# A nanobody against a DUF4242 domain-containing protein

A tryptophan stands on a helix of this target, a DUF4242 domain-containing protein from Gammaproteobacteria incertae sedis, and offers a binder the broad face of its indole ring. Around it lie polar helix residues, loops and strands.

Target sequence: MYVAIRHEISDSNAFWEKASSFVIPPDIKLLYSFPNQDGAKGNCLWEAESVAAVKKFVEGNLGQFSINEYYEVNPNNSIGIQ

The binder is a 120-residue nanobody, whose three recognition loops are CDR1, CDR2 and CDR3.

Starting sequence: QVQLQESGGGLVQPGGSLRLSCAASGSIGGILSTGWYRQDPGKGRELVALIYFYGGTDYAGSVKGRFTISRDNAKNTVYLEMSSLKPEDTAVYYCNAKLFGRGYPPKEFWGQGTQVTVSS

In silico complex, binder last:
Amino acid sequence: MYVAIRHEISDSNAFWEKASSFVIPPDIKLLYSFPNQDGAKGNCLWEAESVAAVKKFVEGNLGQFSINEYYEVNPNNSIGIQ
Amino acid sequence: QVQLQESGGGLVQPGGSLRLSCAASGSIGGILSTGWYRQDPGKGRELVALIYFYGGTDYAGSVKGRFTISRDNAKNTVYLEMSSLKPEDTAVYYCNAKLFGRGYPPKEFWGQGTQVTVSS
Repeated sequence: MYVAIRHEISDSNAFWEKASSFVIPPDIKLLYSFPNQDGAKGNCLWEAESVAAVKKFVEGNLGQFSINEYYEVNPNNSIGIQ
Repeated sequence: QVQLQESGGGLVQPGGSLRLSCAASGSIGGILSTGWYRQDPGKGRELVALIYFYGGTDYAGSVKGRFTISRDNAKNTVYLEMSSLKPEDTAVYYCNAKLFGRGYPPKEFWGQGTQVTVSS
């Protein structure tokens, strides 16, 4: 399944430093990362078995630097996802 | 594959200034950050300065206020302006880039190093 995240980033240096150094567990996979121009917003797409698995990892590593919204993507009505 | 080429190192007197350059080439899409590290003989590399893709910067406490990192996106080049140089700044300076592409973990690339010597 696919999980989309919207990041509202309060501490950009800390967020992007952590994002460049964290170790992703094998049960989730980062597919896309779309930062905005000033680094204060980001959107990403994950492949995982659940929203909870992605949320646990992302909140544990990045939750102190951002407010994050998670939702399950509908792959059958998406464009660009196989 | 990213290649990083440092230049601008050399011998300078205490209180002097130098400008280091790091030119990036190759597959440079997706660079998350570029920075400078330095290494004394027999020691590990320590962070000096870092610039993120959006322009945010971080500095080691020992160089804050004396060193400035900047980026020229048109030349794919990152600069370290070093001023008020001290003998303690003597080291080999290495350029580093982290790429946050589609794959994980992020790839990390290093330059060959450039010597900075601050001595009377």

Residues are numbered sequentially along each chain, not by an antibody scheme. Every structure here is predicted, and every verdict on binding is computed from those structures rather than measured.

The tryptophan is the target's Trp16. At the outset, the binder's Leu32 in CDR1 and Phe53 and Tyr54 in CDR2 gather around it. In CDR3, Lys98 forms a salt bridge with the target's Glu17, and Tyr104 reaches across to the target's Phe22, Ile24 and Leu30. Each mutant is made from the best design so far, the incumbent, and compared with it.

## Y52F

Versus the starting design, Y52F is predicted to bind better. The binder's Tyr52, in CDR2, lies against Asn13 and Glu17 of the target helix with no hydrogen bond to either. Phenylalanine keeps these contacts and adds Trp16, while the binder's Tyr104 gains contact with the target's Ala19 and Ser20. A hydroxyl costs energy to strip of water, so removing it may let the ring settle closer to the indole. Y52F is carried forward.

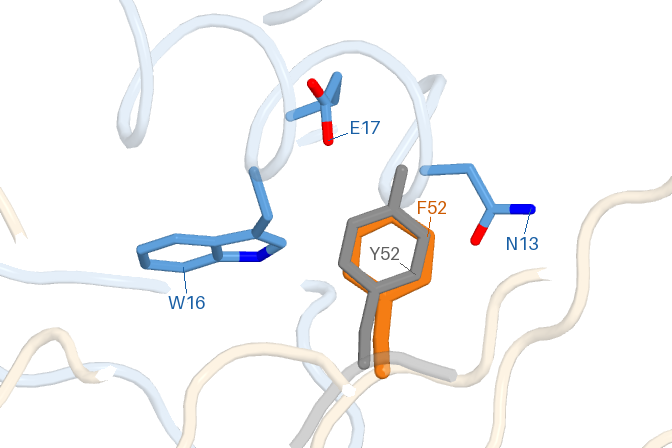
Y52F beside the target's Asn13, Trp16 and Glu17, with the old side chain gray, the new one orange and target residues blue. Only one of the repeated predictions is pictured each time, with dashes for its possible hydrogen bonds; the text follows the consensus of the predictions, so the two can differ.

## Y54F

Against the target, the Y54F mutant is predicted to perform far worse than the incumbent. The binder's Tyr54, in CDR2, rests against the target's Ser12, Trp16, Asp38 and Gly39, and hydrogen-bonds to the backbone of Ser12 and Asn13 and to the Asn13 side chain. With phenylalanine, the model finds no reliable placement for the nanobody. This design may depend on that polar anchoring, but there are no new contacts to test the idea against.

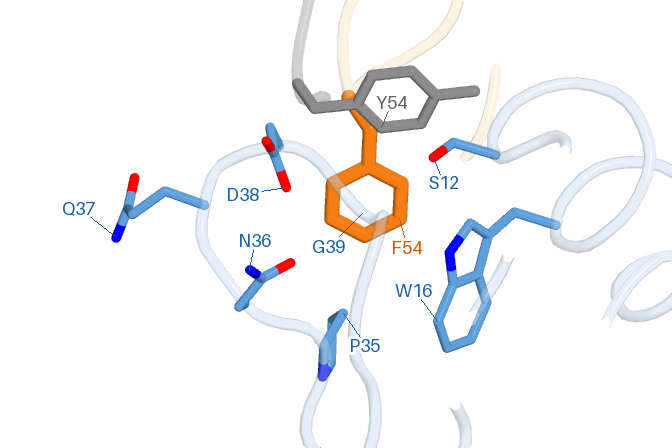
Y54F with the target's Ser12, Trp16 and the stretch from Pro35 to Gly39.

## K98R, Y104E and P105N

Following K98R, Y104E and P105N, all in CDR3, predicted binding is enhanced. Arg98 keeps the salt bridge to the target's Glu17 and also leans on Ser20. Tyr104 gives up its hydrogen bonds to the backbone of the target's Ala19, Ser21 and Phe22, and the glutamate replacing it only grazes Ile24 and Leu30. Asn105 donates or accepts a hydrogen bond at the backbone of the target's Ile24, where proline made no lasting contact.

Meanwhile, the binder's Phe100 gains the target's Ala19, Phe22 and Leu30, apparently taking over surface the tyrosine has vacated. This comparison cannot divide the credit, and all three mutations are carried forward.

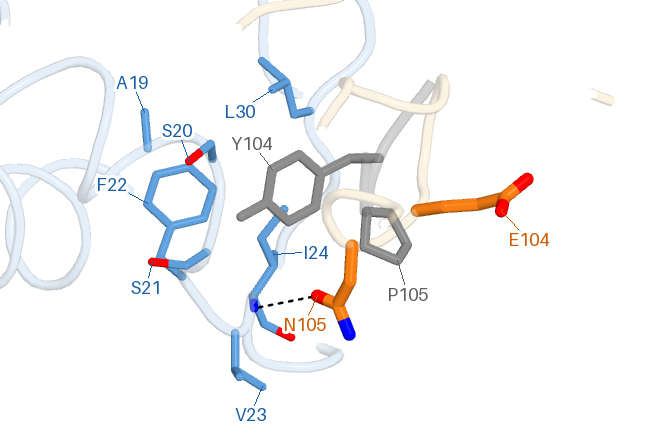
Y104E and P105N with the target's Ala19 to Ile24 and Leu30.

## G101R

G101R renders the binder stickier toward the target in the prediction. The CDR3 position only brushes the target's Leu30, whether it holds glycine or arginine. The new contact belongs to its neighbor, Arg102, which gains a hydrogen bond to the backbone of the target's Ile81. Replacing a flexible glycine may steady the loop and so help position that neighbor. G101R joins the incumbent.

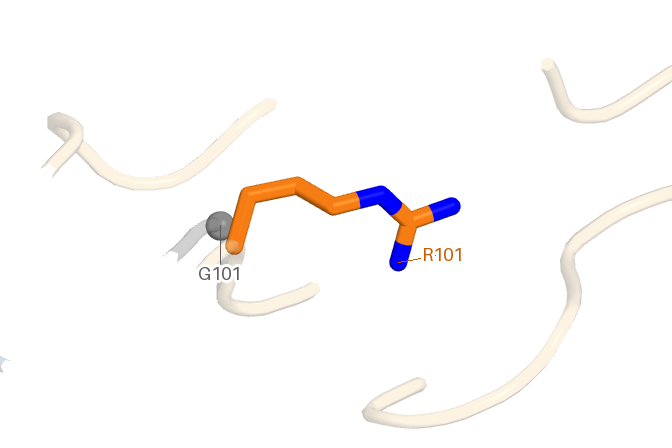
G101R, with no target residue near enough to be drawn.

## F52Y, R98K and L99I

With F52Y, R98K and L99I in place, the target is predicted to be engaged worse than by the incumbent. The restored Tyr52 hydrogen-bonds to the target's Glu17 and the backbone of Asn13, and the binder's Asp58 also bonds to Asn13. Lys98 keeps the salt bridge, position 99 remains out of steady contact, and the binder's Phe100 loses the target's Phe22. The result agrees with the earlier preference for Phe52, though no mutation is isolated. Extra hydrogen bonds evidently need not improve a design, and the incumbent stays.

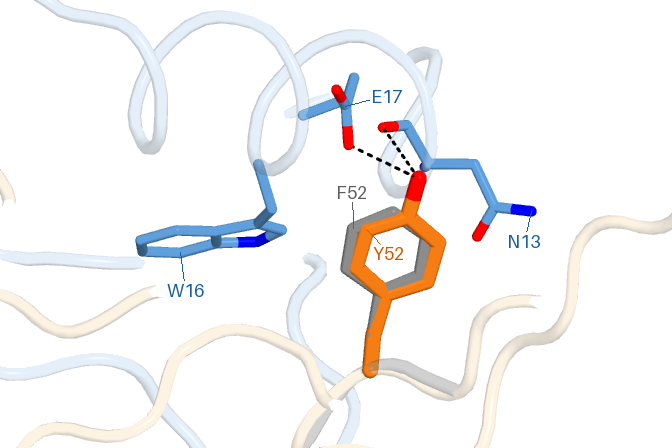
F52Y with the target's Asn13, Trp16 and Glu17.

## Y54F with the altered CDR3

The modelled interaction between the target and this Y54F mutant is essentially unaffected. Phe54 loses the tyrosine's hydrogen bonds but lies against the target's Ser12, Asn13, Trp16, Asp38 and Gly39. The same mutation was very costly before CDR3 changed, so the value of the hydroxyl depends on context. Perhaps the altered loop now holds the nanobody well enough for the ring alone to suffice. The incumbent keeps Tyr54.

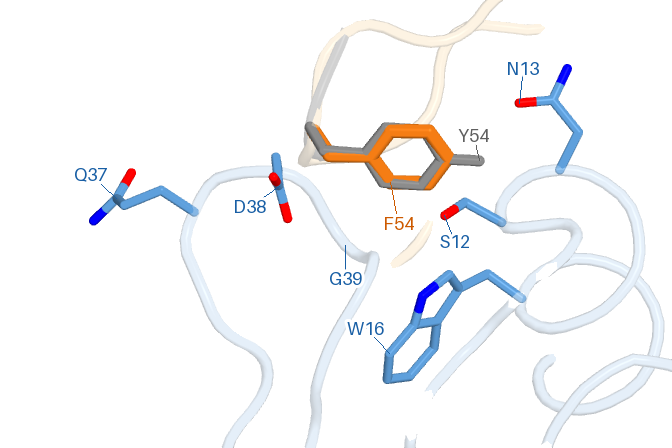
Y54F with the target's Ser12, Asn13, Trp16 and Gln37 to Gly39.

## F53L, R101F and R102W

Versus the incumbent, the mutant carrying F53L, R101F and R102W is predicted to bind far worse. In the incumbent, Phe53 of CDR2 spans the target's Trp16, Pro35 and Gly39. Arg101 is peripheral, while Arg102 touches the target's Leu31 and hydrogen-bonds to the backbone of Ile81 and Gln82. The mutant has no dependable docked structure, so the loss could come from the smaller side chain in CDR2, the bulky rings in CDR3, or both.

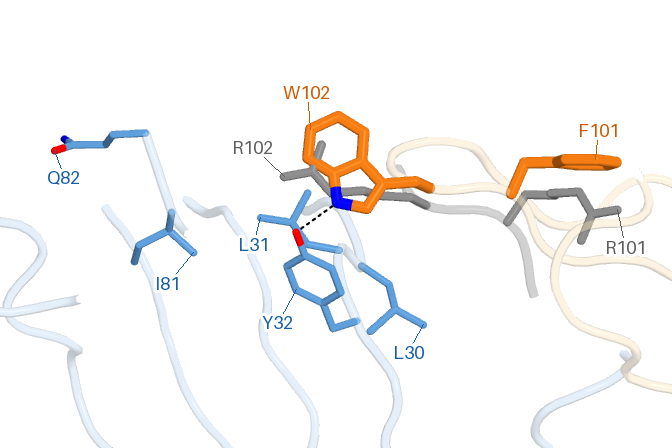
R101F and R102W with the target's Leu30, Leu31, Tyr32, Ile81 and Gln82.

## L32I

Against the target, the L32I mutant is predicted to perform on par with the incumbent. In CDR1, isoleucine meets the target's Trp16 and Ser20 just as leucine does. The two side chains share their size and nonpolar character, and the shifted branch point seems not to matter. Leu32 is retained.

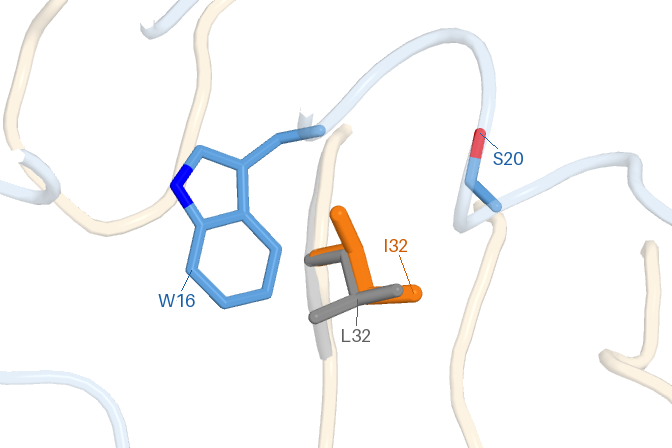
L32I beside the target's Trp16 and Ser20.

## L32N

Following L32N, predicted binding is greatly reduced. Asparagine holds no steady contact with the target, giving up both Trp16 and Ser20. The binder's Ile31 now meets Trp16, but other contacts shift too: Phe53 loses the target's Gly39, and Arg102 trades its backbone partner Ile81 for the target's Leu31. Asparagine resembles leucine in shape but is polar, which suggests that this spot beside the indole needs a hydrocarbon.

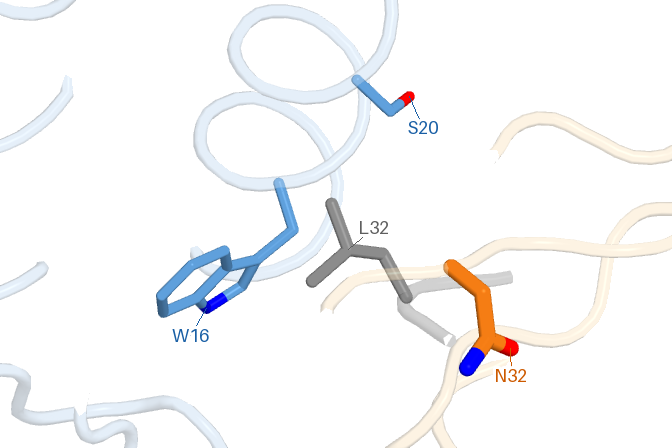
L32N with the target's Trp16 and Ser20.

## F53R

F53R makes the binder far less sticky toward the target in the model. Arginine still reaches the target's Trp16 but loses Pro35 and Gly39. The binder's Tyr54 picks up Pro35 and the backbone of Asn36, while Leu32 and Phe52 both lose Trp16. A flexible, charged chain seems a poor substitute for a flat ring between tryptophan and proline, and the disturbance spreads through the cluster.

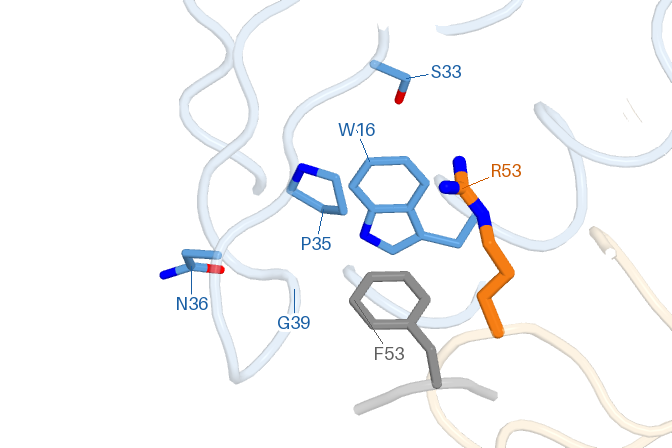
F53R with the target's Trp16, Ser33, Pro35, Asn36 and Gly39.

## F53I

With F53I in place, the target is predicted to be engaged far worse than by the incumbent. Isoleucine, like arginine, retains only the target's Trp16. Again the binder's Tyr54 shifts to Pro35 and Asn36, and Leu32 and Phe52 part from the indole. Since a nonpolar and a charged replacement cause much the same rearrangement, the likely requirement is the reach and flat shape of phenylalanine.

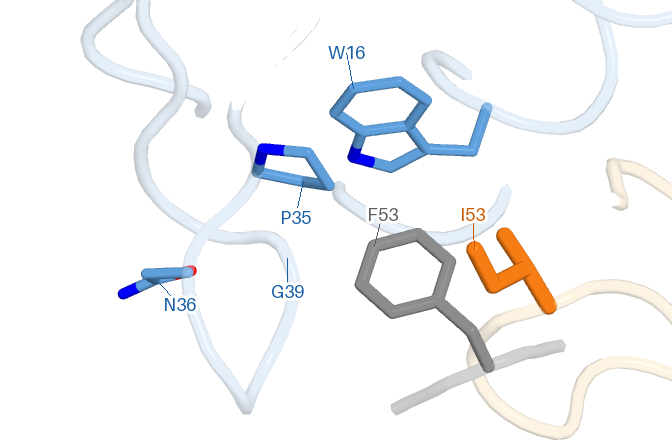
F53I with the target's Trp16, Pro35, Asn36 and Gly39.

## F53H, Y54H and R102M

The predicted interaction between the target and the mutant bearing F53H, Y54H and R102M suffers greatly. No trustworthy complex emerges. Histidines put smaller, more polar rings at both CDR2 positions beside the target's Trp16, and methionine lacks the guanidinium group available to Arg102 for bonding to the backbone of the target's Ile81 and Gln82. Any of these changes could contribute.

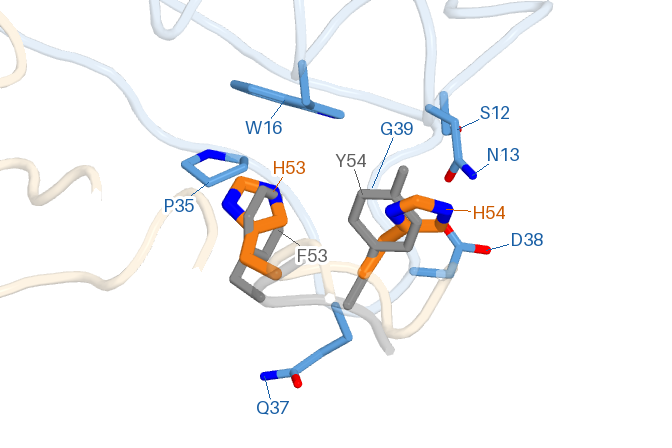
F53H and Y54H, laid onto the earlier design's pose, with the target's Ser12, Asn13, Trp16, Pro35 and Gln37 to Gly39.

## N105P

Versus the incumbent, N105P is predicted to bind worse. Proline cannot reproduce the hydrogen bond from Asn105 to the backbone of the target's Ile24, and only skims that residue. The binder's Phe100 also loses the target's Phe22. This reversion isolates one of the earlier CDR3 mutations and shows that Asn105 contributes, probably by tethering the loop to the target's main chain.

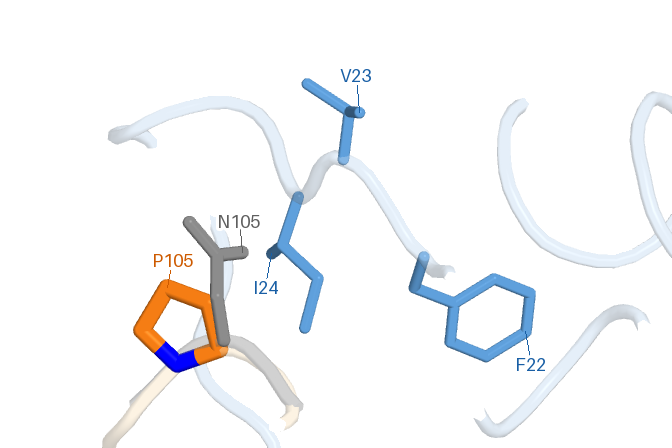
N105P with the target's Phe22, Val23 and Ile24.

## Y54I

Against the target, the Y54I mutant is predicted to perform far worse than the incumbent. Isoleucine touches the target's Ser12, Asn13 and Trp16, but makes no hydrogen bonds and falls short of Asp38 and Gly39. The binder's Leu32 and Phe52 again lose Trp16. Phenylalanine also lacks the hydrogen bonds yet is tolerated in this background, so the missing ring, which bridges helix and loop, is the likelier cause.

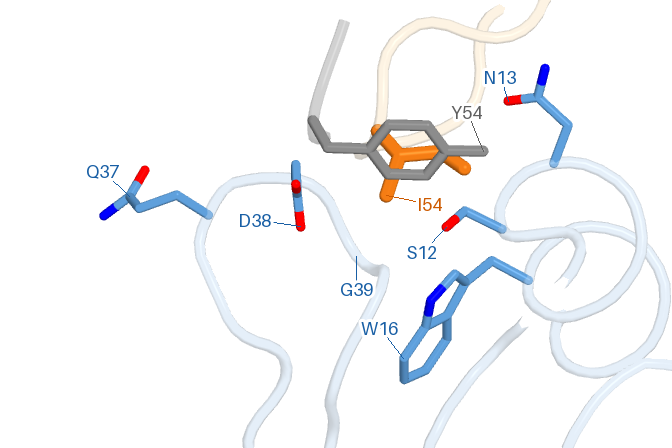
Y54I with the target's Ser12, Asn13, Trp16 and Gln37 to Gly39.

## L50N, F52Y and N105Y

Following L50N, F52Y and N105Y, predicted binding is sharply reduced. Position 50 in CDR2 stays at the fringe of the target's Glu17, and Tyr52 again hydrogen-bonds to Glu17 and the Asn13 backbone. Tyr105 leans on the target's Ile24 without the backbone hydrogen bond, and the binder's Arg102 loses its bond to Ile81. The mutant gives up both Phe52 and Asn105, each favored in a single-mutation comparison, so the part played by L50N is unknown.

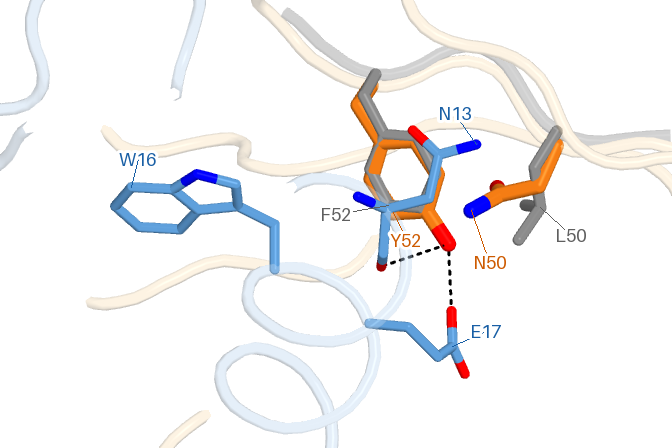
L50N and F52Y with the target's Asn13, Trp16 and Glu17.

## R98H

R98H leaves the binder far less sticky toward the target in the prediction. Histidine keeps contact with the target's Ser20, but the salt bridge to Glu17 disappears. Elsewhere in the binder, Leu32 loses Trp16, Phe53 loses Gly39, and Tyr54 loses its bond to the Ser12 backbone. Histidine is short and mostly uncharged at neutral pH, and the broken ion pair plausibly loosens the hold on the whole helix.

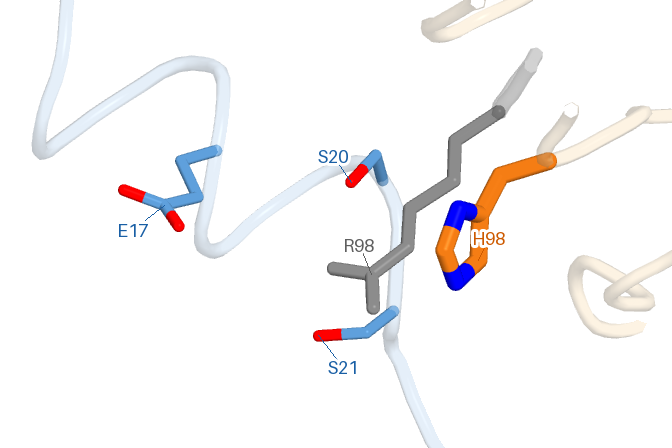
R98H with the target's Glu17, Ser20 and Ser21.

## I28T, L32I and R98K

With I28T, L32I and R98K in place, the target is predicted to be engaged about as well as by the incumbent. Position 28 in CDR1 has no lasting target contact before or after. Ile32 keeps the target's Trp16 and Ser20, and Lys98 keeps Ser20 and the salt bridge to Glu17. The binder's Phe100 loses the target's Phe22 at no evident net cost. Either long, cationic side chain appears to serve at position 98, and the incumbent is unchanged.

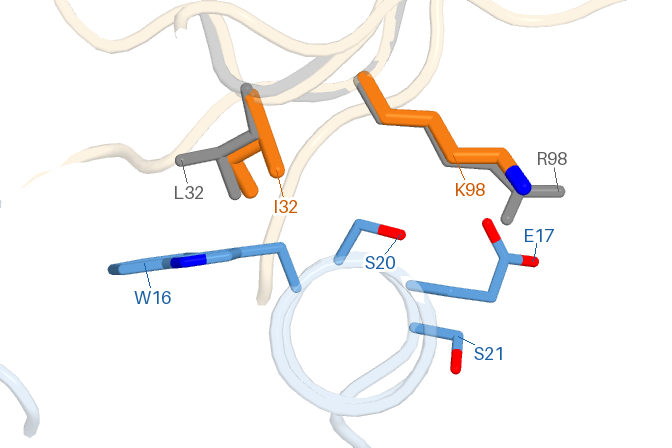
L32I and R98K with the target's Trp16, Glu17, Ser20 and Ser21.

## F53L, Y54I and F100L

The computed interaction between the target and the mutant with F53L, Y54I and F100L suffers severely. The model cannot place this nanobody with confidence. Aliphatic chains replace both CDR2 rings beside the target's Trp16, as well as the CDR3 ring that covers its Ala19, Phe22, Leu30 and Ser33. Y54I alone is already very costly, so the separate effects of the leucines cannot be read.

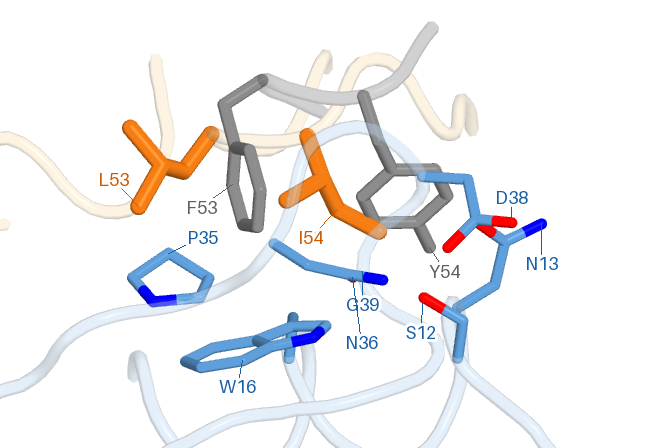
F53L and Y54I with the target's Ser12, Asn13, Trp16, Pro35, Asn36, Asp38 and Gly39.

## T57E, F100H and R102Y

Versus the incumbent, the mutant with T57E, F100H and R102Y is predicted to bind about equally well. Position 57 in CDR2 bonds to the target's Asn13 through its own backbone, and glutamate preserves that bond. His100 loses the target's Phe22 and Ser33, but keeps Ala19 and Leu30 and adds a hydrogen bond to the Ala19 backbone. Tyr102 gives up the bonds to the target's Ile81 and Gln82 and lies against its Leu31 and Tyr32. Gains and losses may offset each other, and none of these mutations is adopted.

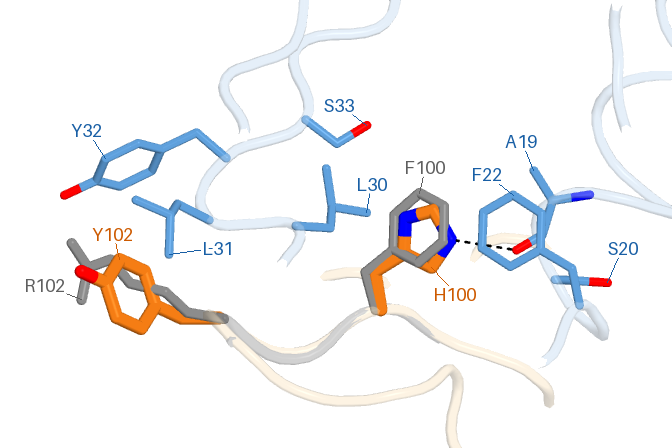
F100H and R102Y with the target's Ala19, Ser20, Phe22 and Leu30 to Ser33.

## The resulting design

The best design overall carries Y52F, K98R, G101R, Y104E and P105N. It is predicted to bind far better than the starting nanobody, and its interface is modelled with confidence.

Final sequence: QVQLQESGGGLVQPGGSLRLSCAASGSIGGILSTGWYRQDPGKGRELVALIFFYGGTDYAGSVKGRFTISRDNAKNTVYLEMSSLKPEDTAVYYCNARLFRRGENPKEFWGQGTQVTVSS

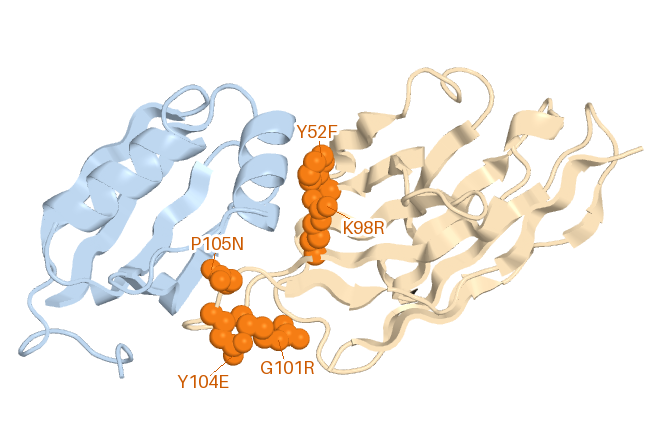
The whole final complex, with the target pale blue, the binder pale orange and the side chains that differ from the start as orange spheres.

## What this target wants

The predictions favor a nonpolar cluster around the target's Trp16. The binder supplies it with leucine or isoleucine at 32, phenylalanine at 52 and 53, and an aromatic ring at 54. Tyrosine is the safer choice there, since phenylalanine matches it in only one of the two backgrounds tested. Alongside, the target's Glu17 calls for arginine or lysine at binder position 98.

In the rest of CDR3, the models favor Asn105, which bonds to the backbone of the target's Ile24, and arginine over glycine at 101, apparently for an indirect reason. Phe100 covers the patch around the target's Leu30, Gly103 pairs backbone to backbone with that residue, and Arg102 reaches the target's Ile81 and Gln82. Positions 100 and 102 show some latitude, accepting histidine and tyrosine in combination.

The predictions argue against asparagine at 32, non-aromatic replacements at 53 or 54, histidine at 98 and proline at 105. The most consistent warning is a mutation that draws the binder's Leu32 away from the target's Trp16, a loss seen only in mutants predicted to bind far worse.